# A nanobody against a Chromatiaceae calcium-binding protein

The target is a calcium-binding protein from Chromatiaceae, possibly one domain of it, numbered sequentially as shown: MPKHQIDEEREERIETEVLVDTYNDEEAVAGWSCYLGEKLSFPFQARCIKESQRSPLKLGETVQVLGMINDDECLTDMAVEVAWAGRTCGVPLSHLQGIDVDEQTAEAIADWQYWLASGNRL

The starting binder is a nanobody, also numbered sequentially: QVQLQESGGGLVQAGGSLRLSCAASGRTFKDLSIGWFRQAPGKEREFVAAVDAFDGSTYYADSVKGRFTISRDNAKNTVFLQMNSLKPEDTAVYYCAGAYAVVLPSRESWYDYWGKGTQVTVSS

Predicted structure:
């Protein structure tokens, strides 16, 4: 995994807006779920930036993101529902990046990506 | 919406230098990976250089490696392309392009935002 650049503004935003007063995994999940749910403007277009054996998406493929999936079954990523080829499926938000999204949506997705890249997990 | 605008193009003698600028609107510039592409008359647009927003990695086409340097200044919302030892073959319209993630920096399909282009002409 390549080393990302340190972003002090993003570090502060995550600490003070996402994870304020969080002390365990459940509180961190709730913080991220609340933050992403508030900041992401659904629906939006996204591009697949990571493939997985359990997903039909291919690198570079575009999808429409419809909303958060509020299922605590997976504690390692925030999941979103996507429209793809006339169907819907759930994919990790970390596998997607916004296309021509508003800046609030772009910032929140980048915050999530940054936090995961720093070695953090839910 | 993010908008990109190039500047710094012009006419220069072979062996000379120019610095192109790509300025971006918006507060999310630091999250944009930025690439430079160029198109000479009658040719397909080709990759020149890119800088990744996430880890700062830089990429160059073989034809410009060692002569061109890409850099970014997030405080100024600007990416620069320093072009040294210019050759007549470098004559083209230079385009700045951006996206929030670019897995394959040399591929145009990964870039979502494009500037209007700036002409660079290198005379012999």
């Amino acid at each position: 995994m390549p080393k990302h650049q340190i972003d002090e503004e993003r570090e502060e935003r995550i600490e003070t807006e996402v994870l304020v007063d969080t002390y365990n995994d459940e509180e961190a999940v709730a913080g991220w779920s609340c933050y992403l749910g508030e900041k992401l403007s659904f629906p939006f277009q996204a591009r697949c930036i990571k493939e997985s054996q359990r997903s039909p998406l291919k690198l570079g493929e575009t999808v429409q993101v419809l909303g958060m999936i509020n299922d605590d079954e997976c504690l390692t990523d925030m999941a979103v529902e996507v429209a793809w080829a006339g169907r819907t499926c759930g994919v990790p938000l970390s596998h997607l990046q916004g296309i021509d999204v508003d800046e609030q949506t772009a910032e929140a997705i980048a915050d999530w990506q940054y936090w995961l890249a720093s070695g953090n997990r839910l | 919406q993010v908008q990109l605008q190039e500047s710094g193009g012009g006419l220069v003698q072979a062996g000379g230098s120019l610095r192109l600028s790509c300025a971006a609107s918006g507060r999310t510039f630091k999250d944009l990976s930025i690439g430079w592409f160029r198109q000479a008359p009658g040719k397909e647009r080709e990759f020149v250089a890119a800088v990744d927003a996430f880890d700062g990695s830089t990429y160059y086409a073989d034809s410009v490696k060692g002569r061109f340097t890409i850099s970014r200044d997030n405080a100024k919302n600007t990416v620069f392309l320093q072009m040294n030892s210019l050759k007549p073959e470098d004559t083209a319209v230079y385009y700045c392009a951006g996206a929030y993630a670019v897995v394959l920096p040399s591929r145009e399909s990964w870039y979502d935002y494009w500037g209007k282009g700036t002409q660079v002409t290198v005379s012999s």

Structures and outcomes alike are computed, not measured: each effect is read by comparing how a structure prediction model rates the interface with and without the change.

## Step 1: Lys30→Leu / Asp112→Tyr / Tyr113→Ser

The combination Lys30→Leu / Asp112→Tyr / Tyr113→Ser is computed to be strongly unfavorable, so the starting design stays the best design so far. In its CDR1, Lys30 forms salt bridges with target Asp7 and Glu9. In CDR3, Asp112 pairs with target Arg47, and the Tyr113 side chain hydrogen-bonds to the backbone of target Asp100. The variant has no reliably modelled placement, so its own contacts cannot be read. One plausible reason is that leucine removes the positive charge facing two acidic residues, but the three changes are not separated.

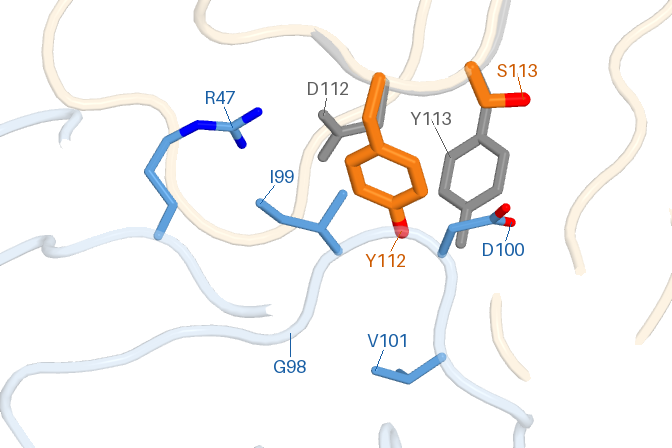
Close-up of Asp112→Tyr / Tyr113→Ser, old side chains gray and new ones orange, laid onto the earlier design's pose beside target residues Arg47, Gly98, Ile99, Asp100 and Val101 in blue. Dashes in these pictures mark polar contacts in a single prediction; the text counts only contacts that most of the models share.

## Step 2: Lys30→Tyr / Asp55→Asn

With Lys30→Tyr / Asp55→Asn, the modelled interface deteriorates severely, and the pair is not kept. Lys30 again starts from its salt bridges with target Asp7 and Glu9, while Asp55, in CDR2, makes only slight contact with target Pro2, Lys3 and Gln5. The model gives no trustworthy position for either new side chain. Tyrosine is large and aromatic but uncharged, so it probably cannot replace lysine's attraction to the two acids. How much Asn55 contributes is unknown.

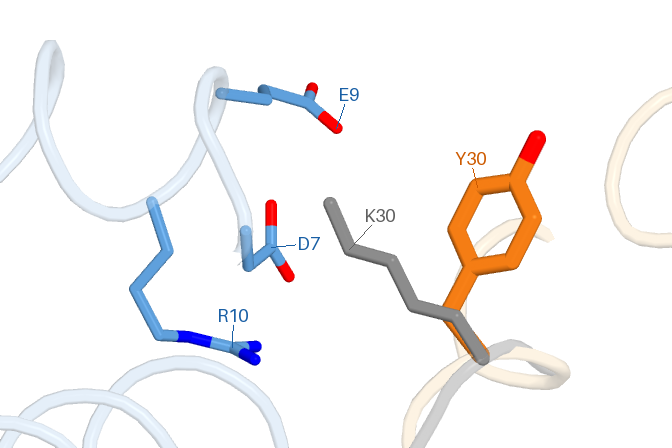
Close-up of Lys30→Tyr, laid onto the earlier design's pose, with target residues Asp7, Glu9 and Arg10.

## Step 3: Phe54→Trp / Tyr113→Leu

Taken together, Phe54→Trp / Tyr113→Leu are computed to be roughly neutral, and the best design so far is unchanged. In CDR2, Phe54 packs against target His4 and Ala117; Trp54 keeps both and adds Gln113 and Tyr114, with a backbone-to-backbone hydrogen bond to Gln5. In CDR3, Leu113 loses the hydrogen bond to Asp100 and scarcely meets that residue, although binder Gln1 now reaches it. The broader aromatic surface at 54 may offset the lost polar contact at 113.

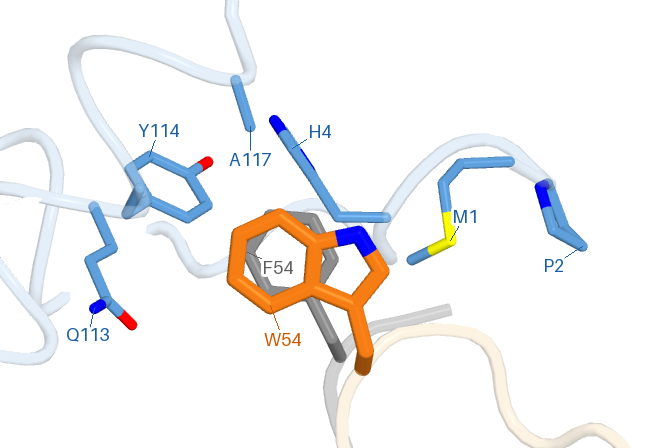
Close-up of Phe54→Trp with target residues Met1, Pro2, His4, Gln113, Tyr114 and Ala117.

## Step 4: Phe54→Ser / Trp110→Tyr

Changing Phe54→Ser / Trp110→Tyr is computed to be highly unfavorable, and neither change is carried forward. Phe54 begins in contact with target His4 and Ala117. Trp110, in CDR3, lies against target Arg47, Ile49, Leu59 and Gly60. No dependable arrangement emerges for the variant. Serine is small and polar, so it likely gives up the aromatic surface that Phe54 offers; the share due to Tyr110 cannot be told apart.

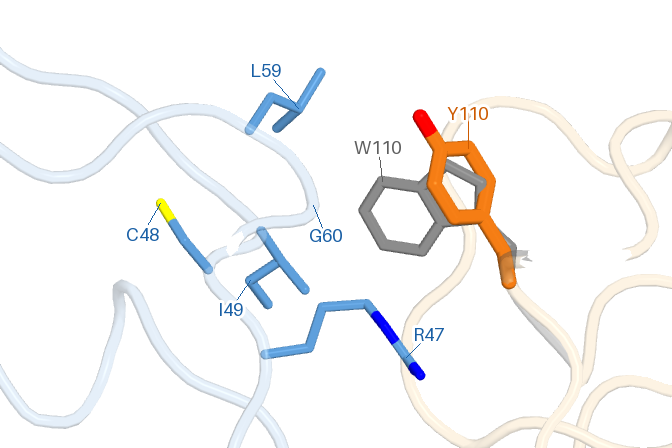
Close-up of Trp110→Tyr, laid onto the earlier design's pose, with target residues Arg47, Cys48, Ile49, Leu59 and Gly60.

## Step 5: Ala101→Pro / Trp110→Tyr

Under Ala101→Pro / Trp110→Tyr, both in CDR3, the modelled interface deteriorates by a wide margin, and the best design so far remains the starting one. Ala101 packs on target Ile49 and Gln97, and Trp110 covers Arg47, Ile49, Leu59 and Gly60. The new contacts are again too uncertain to interpret. Proline's rigid ring may disturb the loop at 101, though this pair does not show which change matters more.

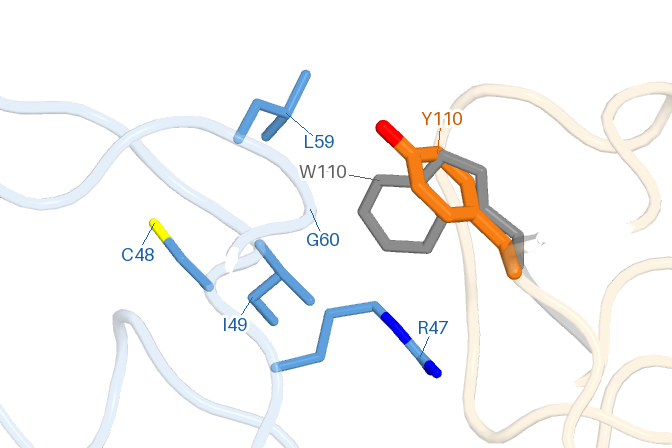
Close-up of Trp110→Tyr, laid onto the earlier design's pose, with target residues Arg47, Cys48, Ile49, Leu59 and Gly60.

## Step 6: Arg107→Pro / Tyr113→Lys

The CDR3 pair Arg107→Pro / Tyr113→Lys is computed to be favorable and becomes the best design so far. Position 107 has no steady target contact before or after. At 113, tyrosine's packing and hydrogen bond at target Asp100 give way to a salt bridge from lysine. Elsewhere, the backbone of Trp110 gains a hydrogen bond to Gln97, while Tyr100 stops packing on that residue. Opposite charges at 113 and Asp100 offer a likely reason, but Pro107 may also contribute.

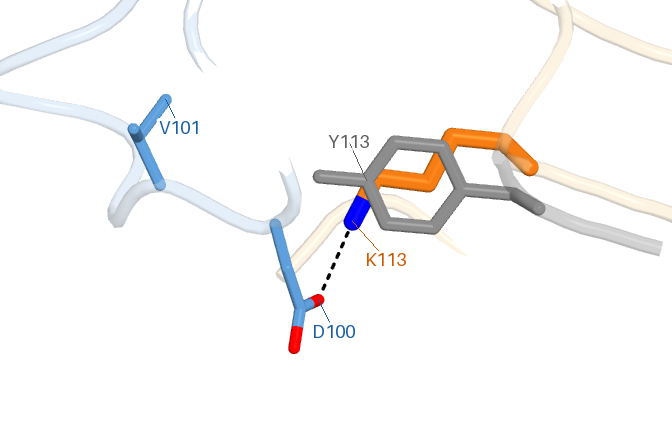
Close-up of Tyr113→Lys with target residues Asp100 and Val101.

## Step 7: Gly26→Leu / Asp55→Tyr

For Gly26→Leu / Asp55→Tyr, the modelled interface improves, and both changes are carried forward. Gly26, in CDR1, hardly meets target Glu103, whereas Leu26 packs against it. In CDR2, Asp55 touches only His4; Tyr55 spreads over Pro2, Lys3, His4 and Ala117. Phe54 also gains contact with Tyr114, but the salt bridge between Lys113 and Asp100 disappears. The larger side chains probably help by covering more of the target, without showing which helps more.

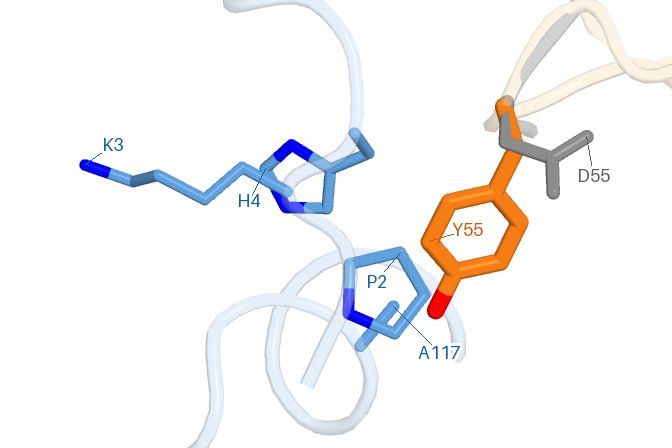
Close-up of Asp55→Tyr with target residues Pro2, Lys3, His4 and Ala117.

## Step 8: Arg27→Ser / Tyr100→Thr

Arg27→Ser / Tyr100→Thr is computed to be severely unfavorable, so the design from step 7 stands. In CDR1, Arg27 forms salt bridges with target Glu103 and Glu107 and a backbone hydrogen bond to Glu103; Ser27 retains only a side-chain hydrogen bond to Glu103. Neighboring Thr28 loses its hydrogen bonds there too. In CDR3, Thr100 keeps a backbone hydrogen bond to Gln97 but not tyrosine's packing on Ala106. Losing arginine's charge beside two glutamates is a plausible cause, alongside the loss at 100.

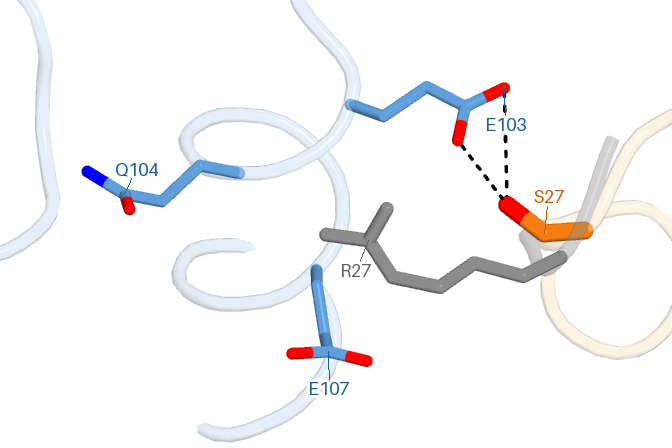
Close-up of Arg27→Ser with target residues Glu103, Gln104 and Glu107.

## Step 9: Phe54→His / Asp112→Arg

When Phe54→His / Asp112→Arg are combined, the modelled interface deteriorates greatly, and the best design so far is retained. Phe54 now packs on target Ala110, Gln113 and Tyr114 and shares a backbone-to-backbone hydrogen bond with Gln5. Asp112 only grazes Gly98, Ile99 and Asp100. The variant's placement is unreliable. Histidine is smaller and more polar than phenylalanine, which may suit this helix surface less well; the contacts do not reveal what Arg112 adds.

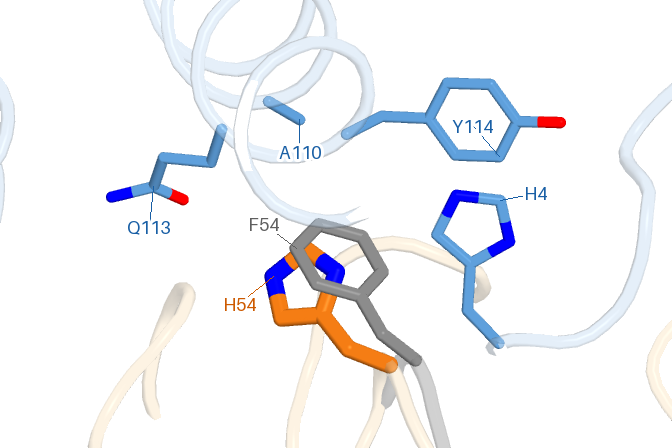
Close-up of Phe54→His, laid onto the earlier design's pose, with target residues His4, Ala110, Gln113 and Tyr114.

## Step 10: Phe54→Trp / Leu104→Asp / Trp110→Gln

The triple change Phe54→Trp / Leu104→Asp / Trp110→Gln is computed to be favorable and is carried forward as the best design so far. Trp54 packs on target His4, Ala110, Gln113 and Tyr114, but the backbone bond to Gln5 is lost. Position 104 lacks steady target contact throughout. Gln110 gives up nearly all of tryptophan's contacts, while Ala101 gains a backbone hydrogen bond to Arg47 and Val103 packs on that residue. Tryptophan's wide aromatic face at 54 may help; the contacts do not explain why losing Trp110 is tolerated.

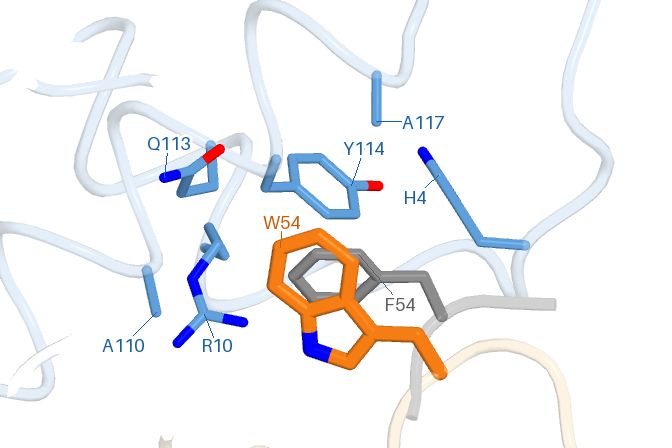
Close-up of Phe54→Trp with target residues His4, Arg10, Ala110, Gln113, Tyr114 and Ala117.

## Step 11: Arg27→Val / Thr28→Ile

Replacing two CDR1 neighbors, Arg27→Val / Thr28→Ile, is computed to be very unfavorable, and the step 10 design is kept. Arg27 has its salt bridges with target Glu103 and Glu107, and Thr28 hydrogen-bonds to Glu103 through both backbone and side chain. Val27 and Ile28 only skim the helix, and Ala101 loses its contacts with Arg47 and Gln97. Both new side chains are nonpolar, so they probably cannot satisfy the acidic residues.

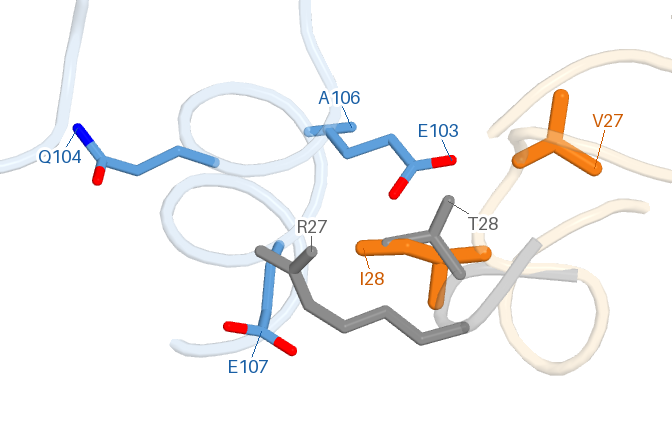
Close-up of Arg27→Val / Thr28→Ile with target residues Glu103, Gln104, Ala106 and Glu107.

## Step 12: Lys30→Arg / Tyr100→Arg / Asp112→Asn

Lys30→Arg / Tyr100→Arg / Asp112→Asn together make the modelled interface deteriorate sharply, leaving the best design so far unchanged. Lys30 pairs with target Asp7 and Glu9, Tyr100 packs on Val101 and Ala106, and the Asp112 side chain hydrogen-bonds to the backbone of Asp100. The variant is not placed with confidence. Arg30 preserves the positive charge, so charge loss there cannot be the reason. Charged Arg100 may suit the nonpolar Val101 and Ala106 poorly, but no change is isolated.

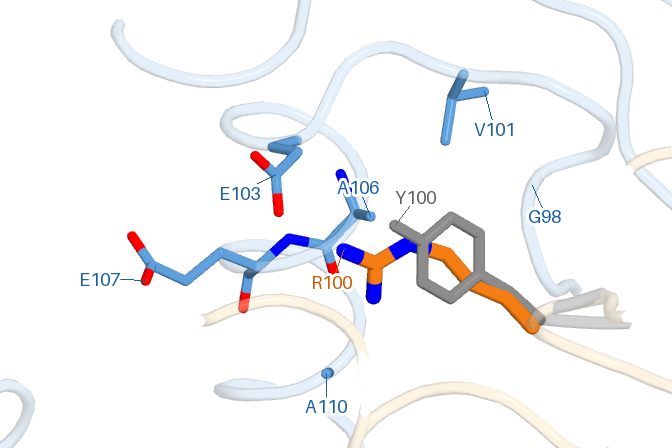
Close-up of Tyr100→Arg, laid onto the earlier design's pose, with target residues Gly98, Val101, Glu103, Ala106, Glu107 and Ala110.

## Step 13: Ser109→Asp / Asp112→Tyr

The CDR3 changes Ser109→Asp / Asp112→Tyr are computed to be unfavorable, plainly though not drastically, and are not kept. Position 109 barely meets target Arg47 in either form. Asp112 hydrogen-bonds to the backbone of Asp100 despite their like charges; Tyr112 instead bonds to the backbone of Gly98 and packs on Ile99 and Asp100. These local contacts do not explain the decline. Losses elsewhere may: Arg27 loses its salt bridge with Glu103, and Ala101 and Val103 lose contacts with Arg47.

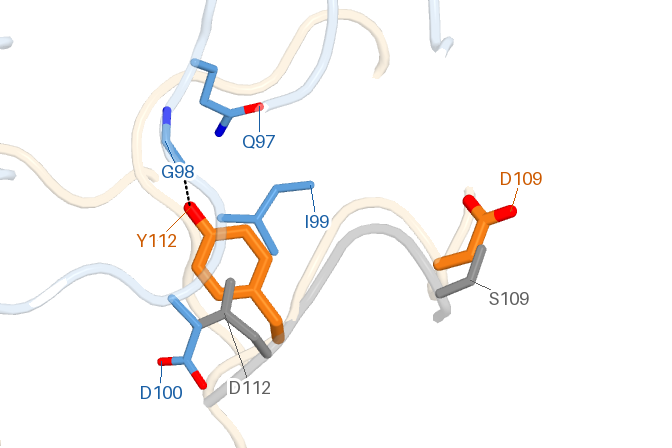
Close-up of Ser109→Asp / Asp112→Tyr with target residues Gln97, Gly98, Ile99 and Asp100.

## Step 14: Thr28→His / Tyr55→Gln / Val103→Glu

Thr28→His / Tyr55→Gln / Val103→Glu is computed to be extremely unfavorable, so the step 10 design remains in place. Thr28 hydrogen-bonds to target Glu103, Tyr55 packs on Pro2, Lys3 and His4, and Val103 lies against Arg47, Ile49 and Leu59. The variant's contacts cannot be read with confidence. A charged glutamate probably fits poorly beside Ile49 and Leu59, even with Arg47 nearby, but all three changes could contribute.

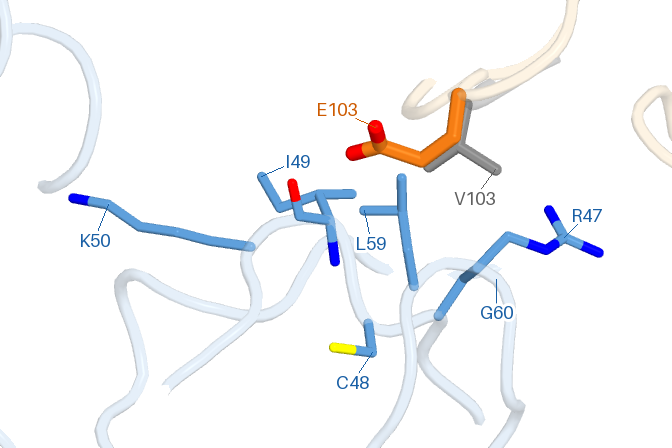
Close-up of Val103→Glu, laid onto the earlier design's pose, with target residues Arg47, Cys48, Ile49, Lys50, Leu59 and Gly60.

## Step 15: Leu26→Gly / Lys30→Ser

With Leu26→Gly / Lys30→Ser in CDR1, the modelled interface deteriorates heavily, and neither change is kept. Leu26 packs on target Glu103, a contact glycine has no side chain to make. Lys30 holds its salt bridges with Asp7 and Glu9. The model settles on no clear position for the variant. Serine's lack of charge is a likely contributor, inseparable here from the loss of Leu26.

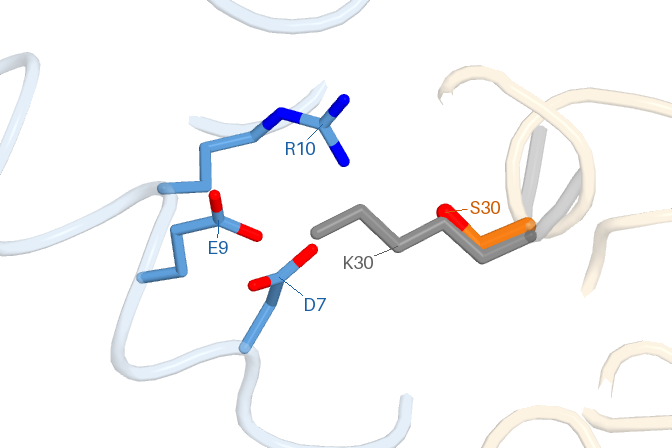
Close-up of Lys30→Ser, laid onto the earlier design's pose, with target residues Asp7, Glu9 and Arg10.

## The final design

The design from step 10 is the overall best, computed to be far more favorable than the start: QVQLQESGGGLVQAGGSLRLSCAASLRTFKDLSIGWFRQAPGKEREFVAAVDAWYGSTYYADSVKGRFTISRDNAKNTVFLQMNSLKPEDTAVYYCAGAYAVVDPSPESQYDKWGKGTQVTVSS

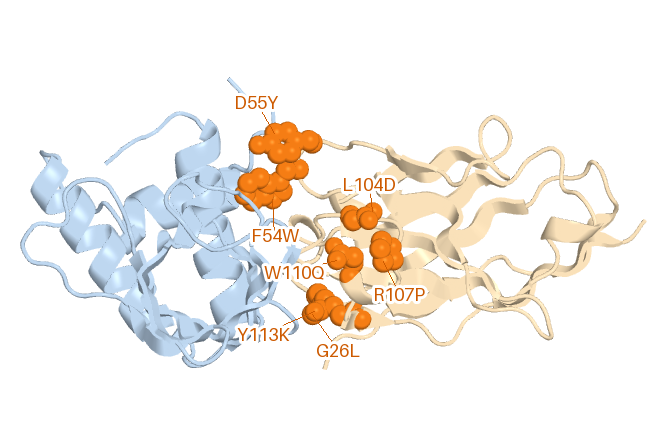
The whole final complex, with the target pale blue, the binder pale orange, and the side chains that differ from the start shown as orange spheres.

## What this target wants from a binder

The predictions favor a positively charged CDR1 against the target's acidic residues. Arg27 faces Glu103 and Glu107, and Lys30 faces Asp7 and Glu9. Every replacement tried at either position accompanies a large loss, even Lys30→Arg, so charge alone may not be enough at 30. Thr28 supplies hydrogen bonds to Glu103, and Leu26 adds packing there.

CDR2 appears to need broad aromatic side chains: Trp54 against His4 and the helix bearing Ala110, Gln113 and Tyr114, and Tyr55 over Pro2, Lys3 and His4. Small or polar substitutes at these positions appear only in losing combinations.

In CDR3, the predictions favor Tyr100 near Val101 and Ala106, a small Ala101, and nonpolar Val103 by Ile49 and Leu59. Asp112 is best left alone, though its contacts do not fully say why. Position 113 is more permissive: lysine is accepted and leucine is part of a neutral pair, while serine appears in a losing set. Position 110 tolerates glutamine in a favorable combination, yet tyrosine appears in two losing ones, so tryptophan is not essential.

What to avoid, then, is removing positive charge from CDR1, shrinking the CDR2 aromatics, or placing charge at 100 or 103. Since every step combines changes, these remain predicted tendencies rather than isolated effects.